The binder covers a patch of a Flavobacteriaceae glutaredoxin family protein where strands present aromatic rings among lysines and asparagines, bordered by a loop and a helical stretch near the end of the chain. All structures and effects described here come from a computational model, so they are plausible predictions that no measurement has verified.

Target sequence: MEAIKLFGKATCHKSRFYKQWMSDNHIPYDFYELENDVMNQEFLTLFYANGEQHFPTIVIGNKTLRNPSVTKVSKQLIKASVEQLEEGYSEVSYKGQKYAVTKAIFNHGKSVKVYAENLKDGDFISFNLYHTKAGLQLKPCEMPEHKVIDFLKQYEHLQYGKSFSDSQMGKMYNHFGNMTITETV

Starting binder, a helical minibinder of 90 residues: NLNAKEKVEIFLKEAQKEFDAVKADLEANKDDKSLASRLKILAALMKVYEAVMYEIVEYEGEDQNDENVQKALKLLREIKTEQQELHKKI

Computed backbone of the complex, before any changes:
């Protein structure tokens, strides 16, 4: 995933908050400090809306968030991270280990299924992402949400051939999510 | 003129028909043990599963005793069972 860009002033408490928050959550980012004498017109346009500067400004993928809430940043991170995965078979590095990743898209792009498996020990990350009218809905499969989010924050792409992709697609199709919308009886 | 409940009921009837058609295709092709044939059926099962999942996520009201939610959950379990049974047949 392309590094997140955090634009702000080193003296601003919100900018310092996001620097600490991203570090605490193991989110890679580049900090661009406006007080360091380097300004160009491309960066200036990121800060202005309606003639006002907005700090901090956070760029995630192709989306610019001006003075966002933590919730909005978190949702955009999930969305961008899933979008950057290749559809079909791919391989990534996560915590120094190789994971075979399979991504499939359903319901005219409104549903995404991802299954990632550590090729050595069989540890896996499995989840669905739904784009609903109520917003983005992350649904982990047989695991806690923080496990999925940690993977999405930290995986790095690898360049590999597509051998064994059909076997991994079969594993994804066999790993249906068990999360429920409602569970009472 | 259809309300949200009636639309979900129609959807679930169509999803059941799609699932039944996939099961019929599985039976008609039971002698084909190729990976390609298995992946076709598995993909078809997952497509129906995800359509039902998406619908109940969109439909998600507050009532977990909702009749349509329970019907959808039952259908999801049946699809998963069929997937698991197919996977065991090698």
């Amino acid at each position: 995933m392309e590094a997140i860009k955090l634009f702000g002033k080193a003296t601003c408490h919100k900018s310092r908050f996001y620097k600490q928050w991203m570090s605490d959550n193991h989110i890679p980012y580049d900090f661009y400090e406006l007080e360091n004498d380097v300004m160009n017109q491309e960066f200036l346009t990121l800060f202005y809306a309606n003639g006002e500067q907005h700090f901090p400004t956070i760029v995630i993928g192709n989306k610019t968030l001006r003075n966002p809430s933590v919730t909005k940043v978190s949702k955009q991170l999930i969305k961008a991270s899933v979008e950057q995965l290749e559809e079909g078979y791919s391989e990534v590095s996560y915590k120094g280990q190789k994971y075979a990743v399979t991504k499939a898209i359903f319901n005219h792009g409104k549903s995404v299924k991802v299954y990632a498996e550590n090729l050595k020990d069989g540890d896996f990350i499995s989840f669905n992402l739904y784009h609903t009218k109520a917003g983005l809905q992350l649904k982990p499969c047989e695991m806690p949400e923080h496990k999925v989010i940690d993977f999405l924050k930290q995986y790095e792409h690898l360049q590999y051939g597509k051998s064994f992709s059909d076997s991994q697609m079969g594993k994804m199709y066999n790993h249906f999510g068990n999360m429920t919308i409602t569970e009472t009886v | 003129n259809l309300n949200a409940k009636e639309k979900v009921e129609i959807f679930l009837k169509e999803a059941q028909k799609e699932f039944d058609a996939v099961k019929a295709d599985l039976e008609a092709n039971k002698d084909d043990k190729s990976l390609a044939s298995r992946l076709k059926i598995l993909a078809a099962l997952m497509k129906v599963y995800e359509a039902v999942m998406y619908e109940i996520v969109e439909y998600e009201g507050e009532d977990q005793n909702d009749e349509n939610v329970q019907k959808a959950l039952k259908l999801l379990r049946e699809i998963k069972t069929e997937q698991q049974e197919l996977h065991k047949k090698i």

The binder's second helix supplies most of the starting interface, reaching from target Asp166 and Tyr173 across Phe106 and Tyr130 to the loop at Lys133. Its third helix adds contacts alongside. Each variant is made from, and compared with, the best design so far, called the incumbent. Every residue numbered above 100 belongs to the target, and the others named belong to the binder.

## Variant 1

Problem: Assess whether p.Leu42Phe with p.Tyr54Arg damages predicted binding.

Solution: It does; predicted binding suffers greatly. In the incumbent, Leu42 rests on target Tyr173, while Tyr54 lies against Asn107, Lys110 and Tyr130 and hydrogen-bonds to the His131 backbone. The variant has no reliable placement. Arginine may be unwelcome beside Lys110, but the bulkier phenylalanine could also be responsible.

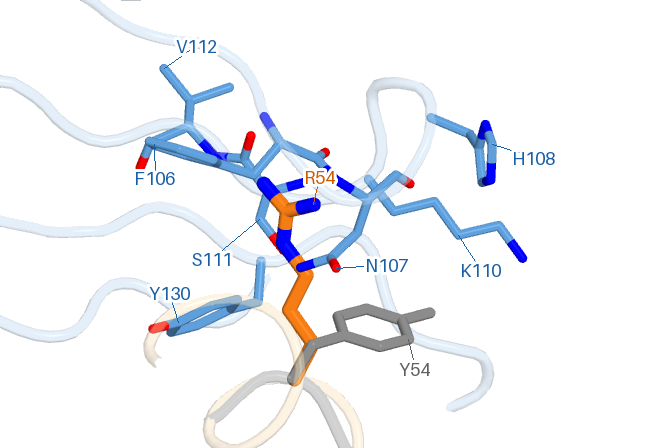
The p.Tyr54Arg swap is overlaid on the earlier pose, with the old side chain gray, the new one orange, and target residues including Asn107, Lys110 and Tyr130 blue. Each close-up shows one of several predicted models, with close polar atoms joined by dashes; the description keeps to bonds found in a majority of the models.

## Variant 2

Problem: Is the p.Glu58Tyr variant a predicted improvement over the incumbent?

Solution: No, it is a large step backward. Glu58 touches target Thr132 and Lys133 and hydrogen-bonds to the latter's backbone. With tyrosine, the model cannot settle on a binding arrangement. The large ring probably cannot reproduce the carboxylate's fit against this loop.

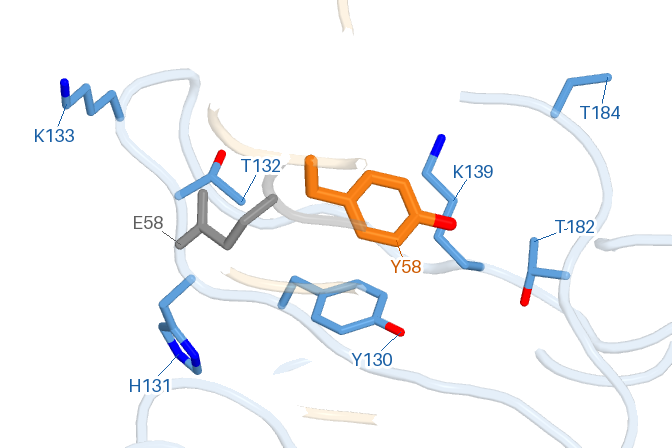
The p.Glu58Tyr swap is shown with target His131, Thr132 and Lys133.

## Variant 3

Problem: How is the computed favourability of binding affected by p.Tyr54Trp with p.Gln83Asn?

Solution: It goes down sharply. Gln83 ordinarily hydrogen-bonds to the target's Tyr173 backbone and leans on Phe176; the variant's contacts are uncertain. Asparagine may fall short of that backbone, and tryptophan lacks the hydroxyl that Tyr54 can offer target His131. Neither effect is isolated.

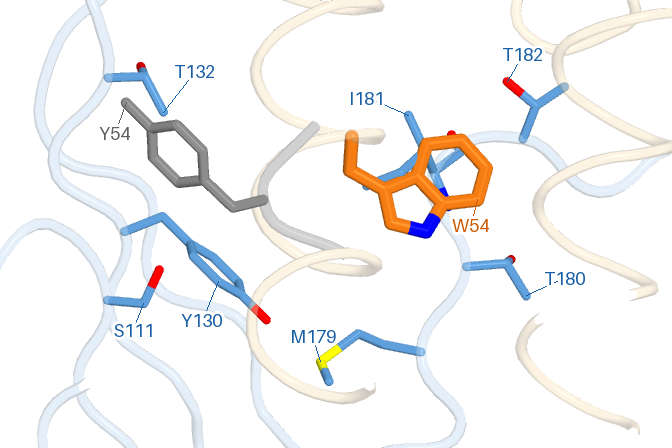
The p.Tyr54Trp swap is overlaid on the earlier pose with target Ser111, Tyr130 and Thr132.

## Variant 4

Problem: Could p.Tyr54Gln give the binder a tighter hold on the target?

Solution: No, the predicted hold is far looser, and no dependable complex emerges. Glutamine can form hydrogen bonds but has no ring to lay against target Lys110 and Tyr130. This lone swap suggests that polarity cannot replace tyrosine's shape.

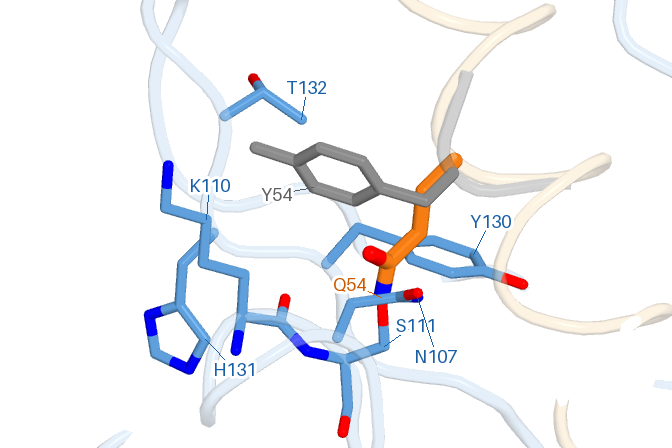
The p.Tyr54Gln swap is overlaid on the earlier pose with target Lys110, Tyr130 and His131.

## Variant 5

Problem: Assess whether p.Glu58Gly with p.Glu60Arg damages predicted binding.

Solution: It does, severely. Glycine removes the side chain that engages the target's Lys133 loop and tends to destabilise helices. Glu60 has no lasting target contact, though reversing its charge could matter near the target's lysines. With the variant's position unresolved, both explanations remain open.

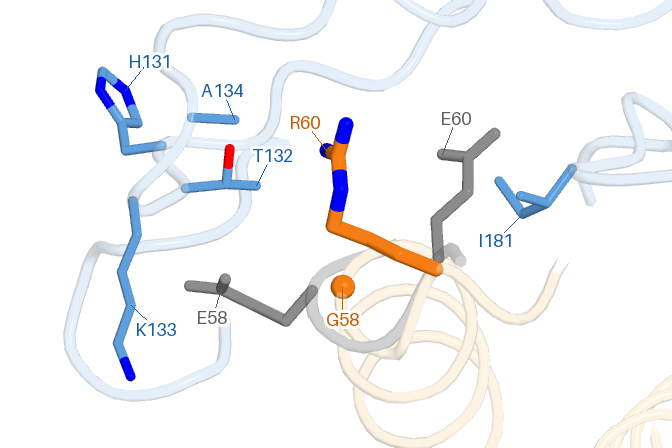
The p.Glu58Gly and p.Glu60Arg swaps are overlaid on the earlier pose with target Thr132 and Lys133.

## Variant 6

Problem: Is the variant carrying p.Leu39Asp and p.Gln64Arg expected to improve on the incumbent?

Solution: No, it ranks far lower and cannot be placed with confidence. Leu39 sits against target Asp166 and Tyr173, so aspartate would trade hydrophobic contact for like-charge repulsion. Gln64, in a loop, makes no consistent target contact, but its swap may contribute.

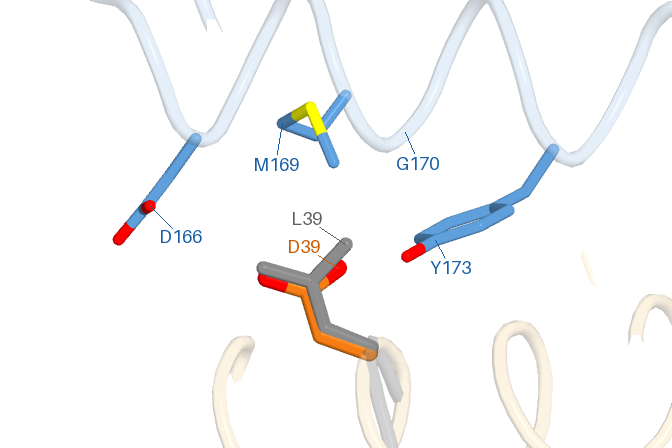
The p.Leu39Asp swap is overlaid on the earlier pose with target Asp166 and Tyr173.

## Variant 7

Problem: How do p.Glu50Pro and p.Glu58Phe affect the computed favourability of binding?

Solution: It falls steeply. Glu50 lies on target Phe106 and hydrogen-bonds to Asn128, Tyr130 and, through its own backbone, Asn107. Proline likely distorts this helix, while phenylalanine cannot keep Glu58's hydrogen bond. Either could explain why no convincing complex forms.

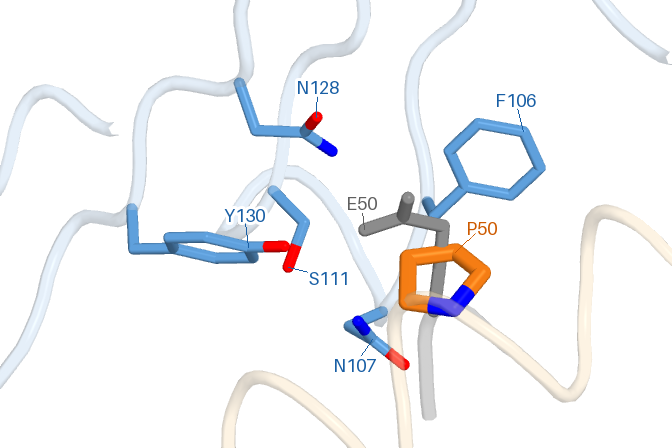
The p.Glu50Pro swap is overlaid on the earlier pose with target Phe106, Asn107 and Asn128.

## Variant 8

Problem: Could p.Met46Phe with p.Ile56Val tighten the binder's hold?

Solution: No, the modelled hold is much looser. Met46 nestles among target Phe106, Tyr173 and Phe176, whereas Ile56 has no regular target partner. A rigid ring may not fit where flexible methionine does, or valine may weaken the binder's fold. There is no trustworthy pose to distinguish these possibilities.

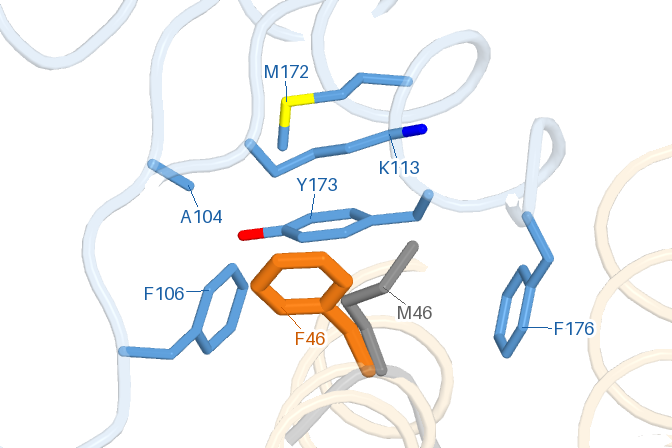
The p.Met46Phe swap is overlaid on the earlier pose with target Phe106, Tyr173 and Phe176.

## Variant 9

Problem: Assess whether p.Tyr54Asn with p.Lys80Val damages predicted binding.

Solution: It does; predicted binding suffers heavily, leaving the binder's position uncertain. Asparagine lacks Tyr54's ring and its reach toward target His131, and valine cannot maintain Lys80's salt bridge to target Glu142. Variant 4 suggests that losing the tyrosine could be enough.

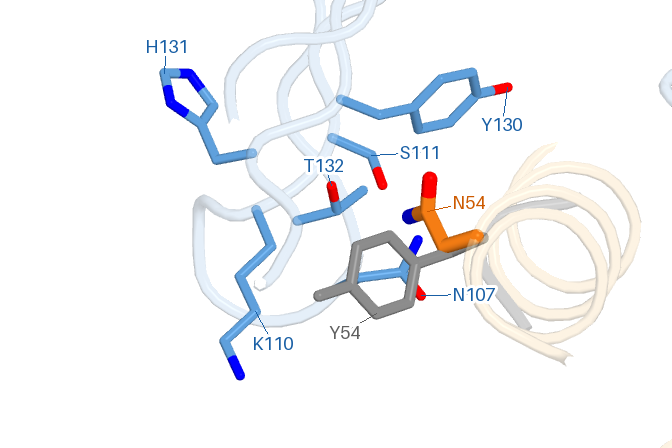
The p.Tyr54Asn swap is overlaid on the earlier pose with target Asn107, Tyr130 and His131.

## Variant 10

Problem: Is the p.Met46Glu variant a predicted improvement over the incumbent?

Solution: Yes, an improvement, and it becomes the incumbent. Glu46 keeps methionine's contact with target Phe106, gives up Tyr173 and Phe176, and forms a salt bridge with Lys113. The binder shifts: Glu60 pairs with target Lys139, while Leu39 leaves Asp166 and Ala43 leaves Tyr173. Charge pairing apparently outweighs the lost hydrophobic contact, so even a site lined with rings can reward an acid when a lysine is within reach.

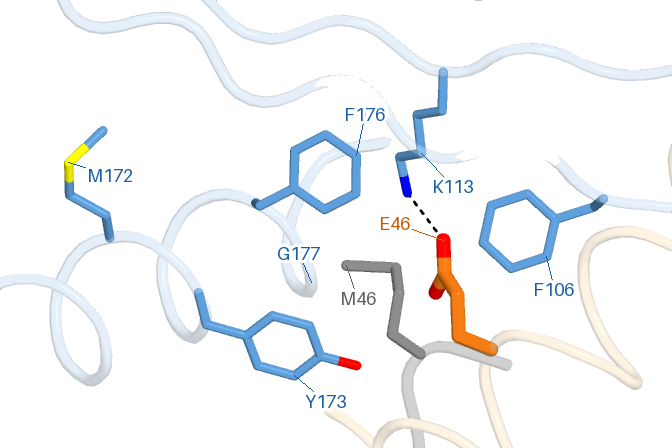
The p.Met46Glu swap is shown with target Phe106, Lys113, Tyr173 and Phe176.

## Variant 11

Problem: How is the computed favourability of binding affected by p.Glu50Arg with p.Glu58Asp?

Solution: It drops greatly, and no clear binding mode remains. In the incumbent, Glu50 also forms a salt bridge with target Lys113, which arginine would repel. Aspartate keeps Glu58's charge but may not reach the target's Lys133 backbone. Their effects cannot be separated.

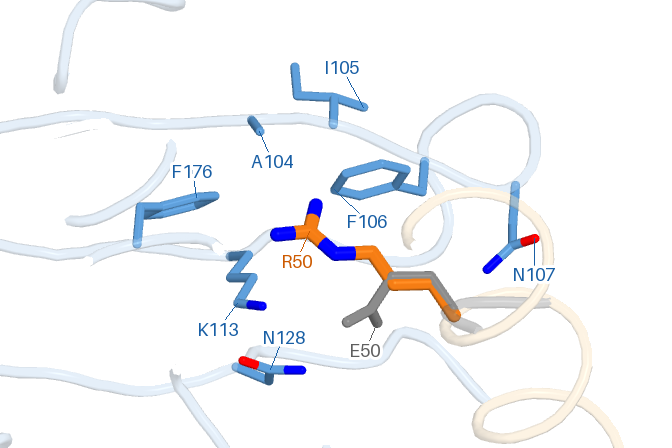
The p.Glu50Arg swap is overlaid on the earlier pose with target Phe106, Lys113 and Asn128.

## Variant 12

Problem: Could p.Leu35Ser with p.Gln83Leu give the binder a tighter hold?

Solution: Yes, a tighter hold is predicted, and both swaps join the incumbent. Position 35 now makes no sustained target contact as either leucine or serine, and position 83 only grazes target Gly177 before and after. The contacts do not explain the gain.

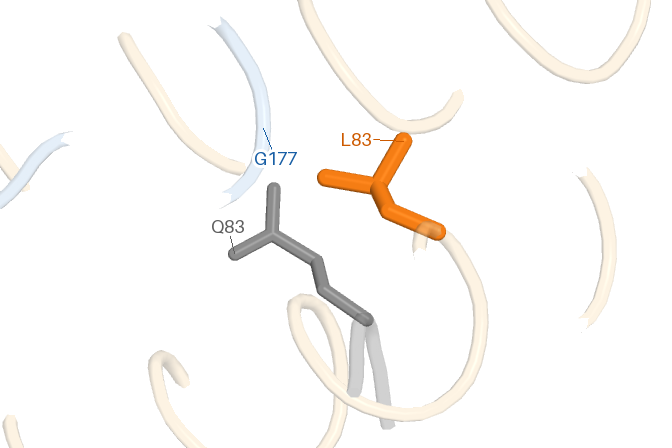
The p.Gln83Leu swap is shown with target Gly177.

## Variant 13

Problem: Assess whether p.Leu42Arg with p.Glu62Asp damages predicted binding.

Solution: It doesn't; predicted binding improves, and both swaps carry forward. Leu42 brushes target Tyr173 and Arg42 merely brushes Asn174, while loop position 62 has no steady partner either way. The binder moves, however, bringing Leu45 onto target Ile181 and Val57 onto Lys139. Glu50 exchanges its Lys113 salt bridge for a hydrogen bond to Asn128. The gain may come from this repositioning, which cannot be credited to either swap alone.

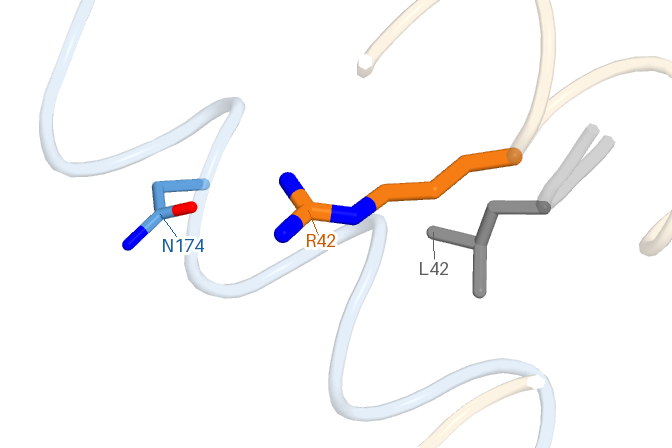
The p.Leu42Arg swap is shown with target Asn174, the old binder overlaid on the new pose.

## Variant 14

Problem: Is the variant with p.Met53Val and p.Val57Phe expected to bind better than the incumbent?

Solution: No, it is a major step backward. Val57 fits among target Tyr130, Thr132, Gln137 and Lys139, but phenylalanine retains only Tyr130 and Lys139. Binder Gln84 also loses its packing and hydrogen bond with target Ile181. Val53 meets Tyr130 more fully than methionine does, Glu50 bonds to Tyr130, and Asp62 pairs with Lys133, yet these gains do not compensate. The ring may be too bulky for valine's niche.

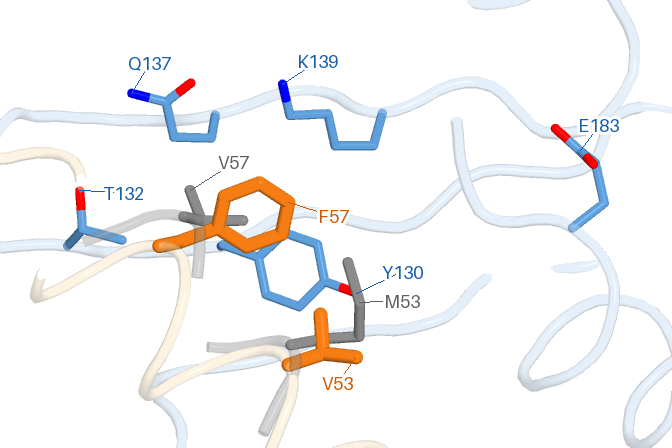
The p.Val57Phe and p.Met53Val swaps are shown with target Tyr130, Thr132, Gln137 and Lys139.

## Variant 15

Problem: How do p.Glu50Tyr and p.Glu58Met affect the computed favourability of binding?

Solution: It goes far down. Tyr50 spreads more widely than glutamate, over target Phe106, Ser111, Lys113, Asn128 and Tyr130, but Met58 lets go of Thr132 and Lys133. Binder Tyr54 gains contact with Thr132 while losing its bond to the His131 backbone. Target Ile181 loses Leu45's packing and Gln84's hydrogen bond. Extra packing seems a poor substitute for these bonds to the target's backbone, whichever swap disrupts them.

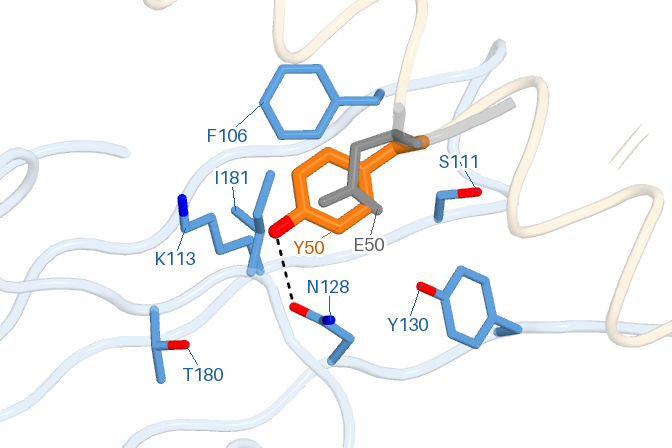
The p.Glu50Tyr swap is shown with target Phe106, Ser111, Lys113, Asn128 and Tyr130.

## Variant 16

Problem: Could p.Glu50Gln with p.His87Asn tighten the binder's hold?

Solution: No, the predicted hold is much looser. Gln50 keeps glutamate's contacts and adds a hydrogen bond to target Tyr130, but lacks the charge. His87 lies against target Asn178, Ile181 and Thr182, whereas Asn87 touches and bonds to Asn178 alone. As the binder shifts, Leu73 meets target Val185 and Lys80 meets Ile181, but Leu45 leaves Ile181, Gln84 loses its bond there, and Val57 leaves Lys139. Losing either the charge or the ring could be the cause.

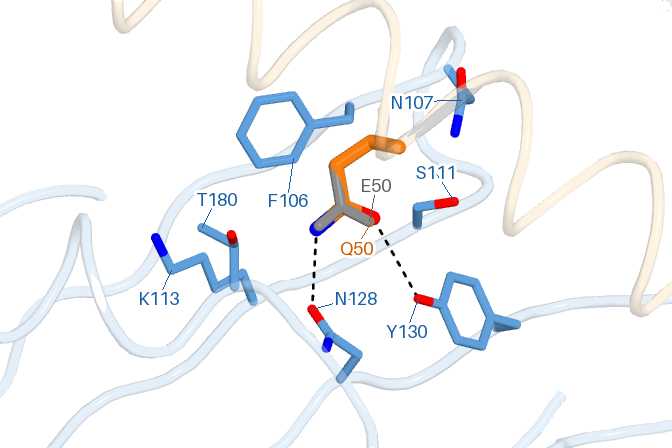
The p.Glu50Gln swap is shown with target Phe106, Asn107, Asn128 and Tyr130.

## Variant 17

Problem: Assess whether p.Val57Ala with p.His87Arg damages predicted binding.

Solution: It does; predicted binding suffers. Alanine reaches only target Tyr130, giving up Thr132, Gln137 and Lys139. Arg87 replaces histidine's packing with a hydrogen bond to the target's Gly177 backbone, and Leu45 slips off Ile181. Thinner packing at both sites plausibly accounts for the decline.

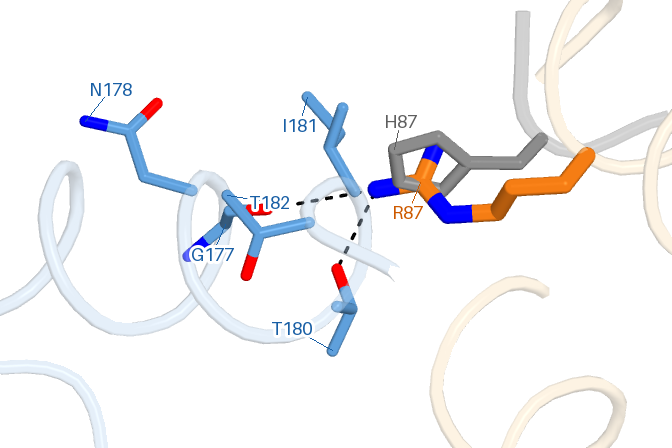
The p.His87Arg swap is shown with target Gly177, Asn178, Ile181 and Thr182.

## What the target wants

The best design overall is variant 13, carrying p.Leu35Ser, p.Leu42Arg, p.Met46Glu, p.Glu62Asp and p.Gln83Leu. It ranks far above the start, with a confidently predicted interface.

Final sequence: NLNAKEKVEIFLKEAQKEFDAVKADLEANKDDKSSASRLKIRAALEKVYEAVMYEIVEYEGDDQNDENVQKALKLLREIKTELQELHKKI

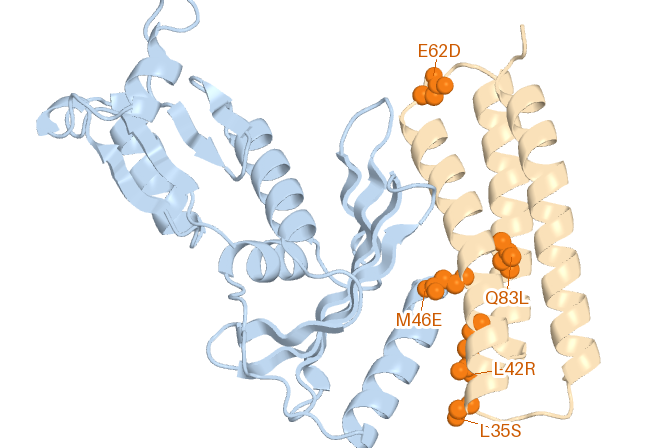
The whole final complex shows the target in pale blue and the binder in pale orange, with side chains that differ from the start as orange spheres.

The predictions favour a second helix that combines packing with well-placed polar groups. Single swaps give the clearest evidence: glutamate at binder position 46 to meet target Phe106 and Lys113, tyrosine at 54 to lie on Tyr130 and bond to the His131 backbone, and glutamate at 58 to engage the Lys133 backbone.

Paired swaps more tentatively favour glutamate at 50 beside target Asn128, a compact branched valine at 57 between Tyr130 and Lys139, and histidine at 87 against Asn178 and Ile181. Binder Leu45, Tyr49 and Gln84 also gather around target Ile181, the latter two bonding to its backbone, though none is tested directly.

The predictions disfavour replacing Tyr54 or Glu58 and, less certainly, proline or a positive charge at 50, aromatic bulk at 46, 50 or 57, and shrinking Val57. Added contacts do not appear to pay when they cost hydrogen bonds to the target's backbone.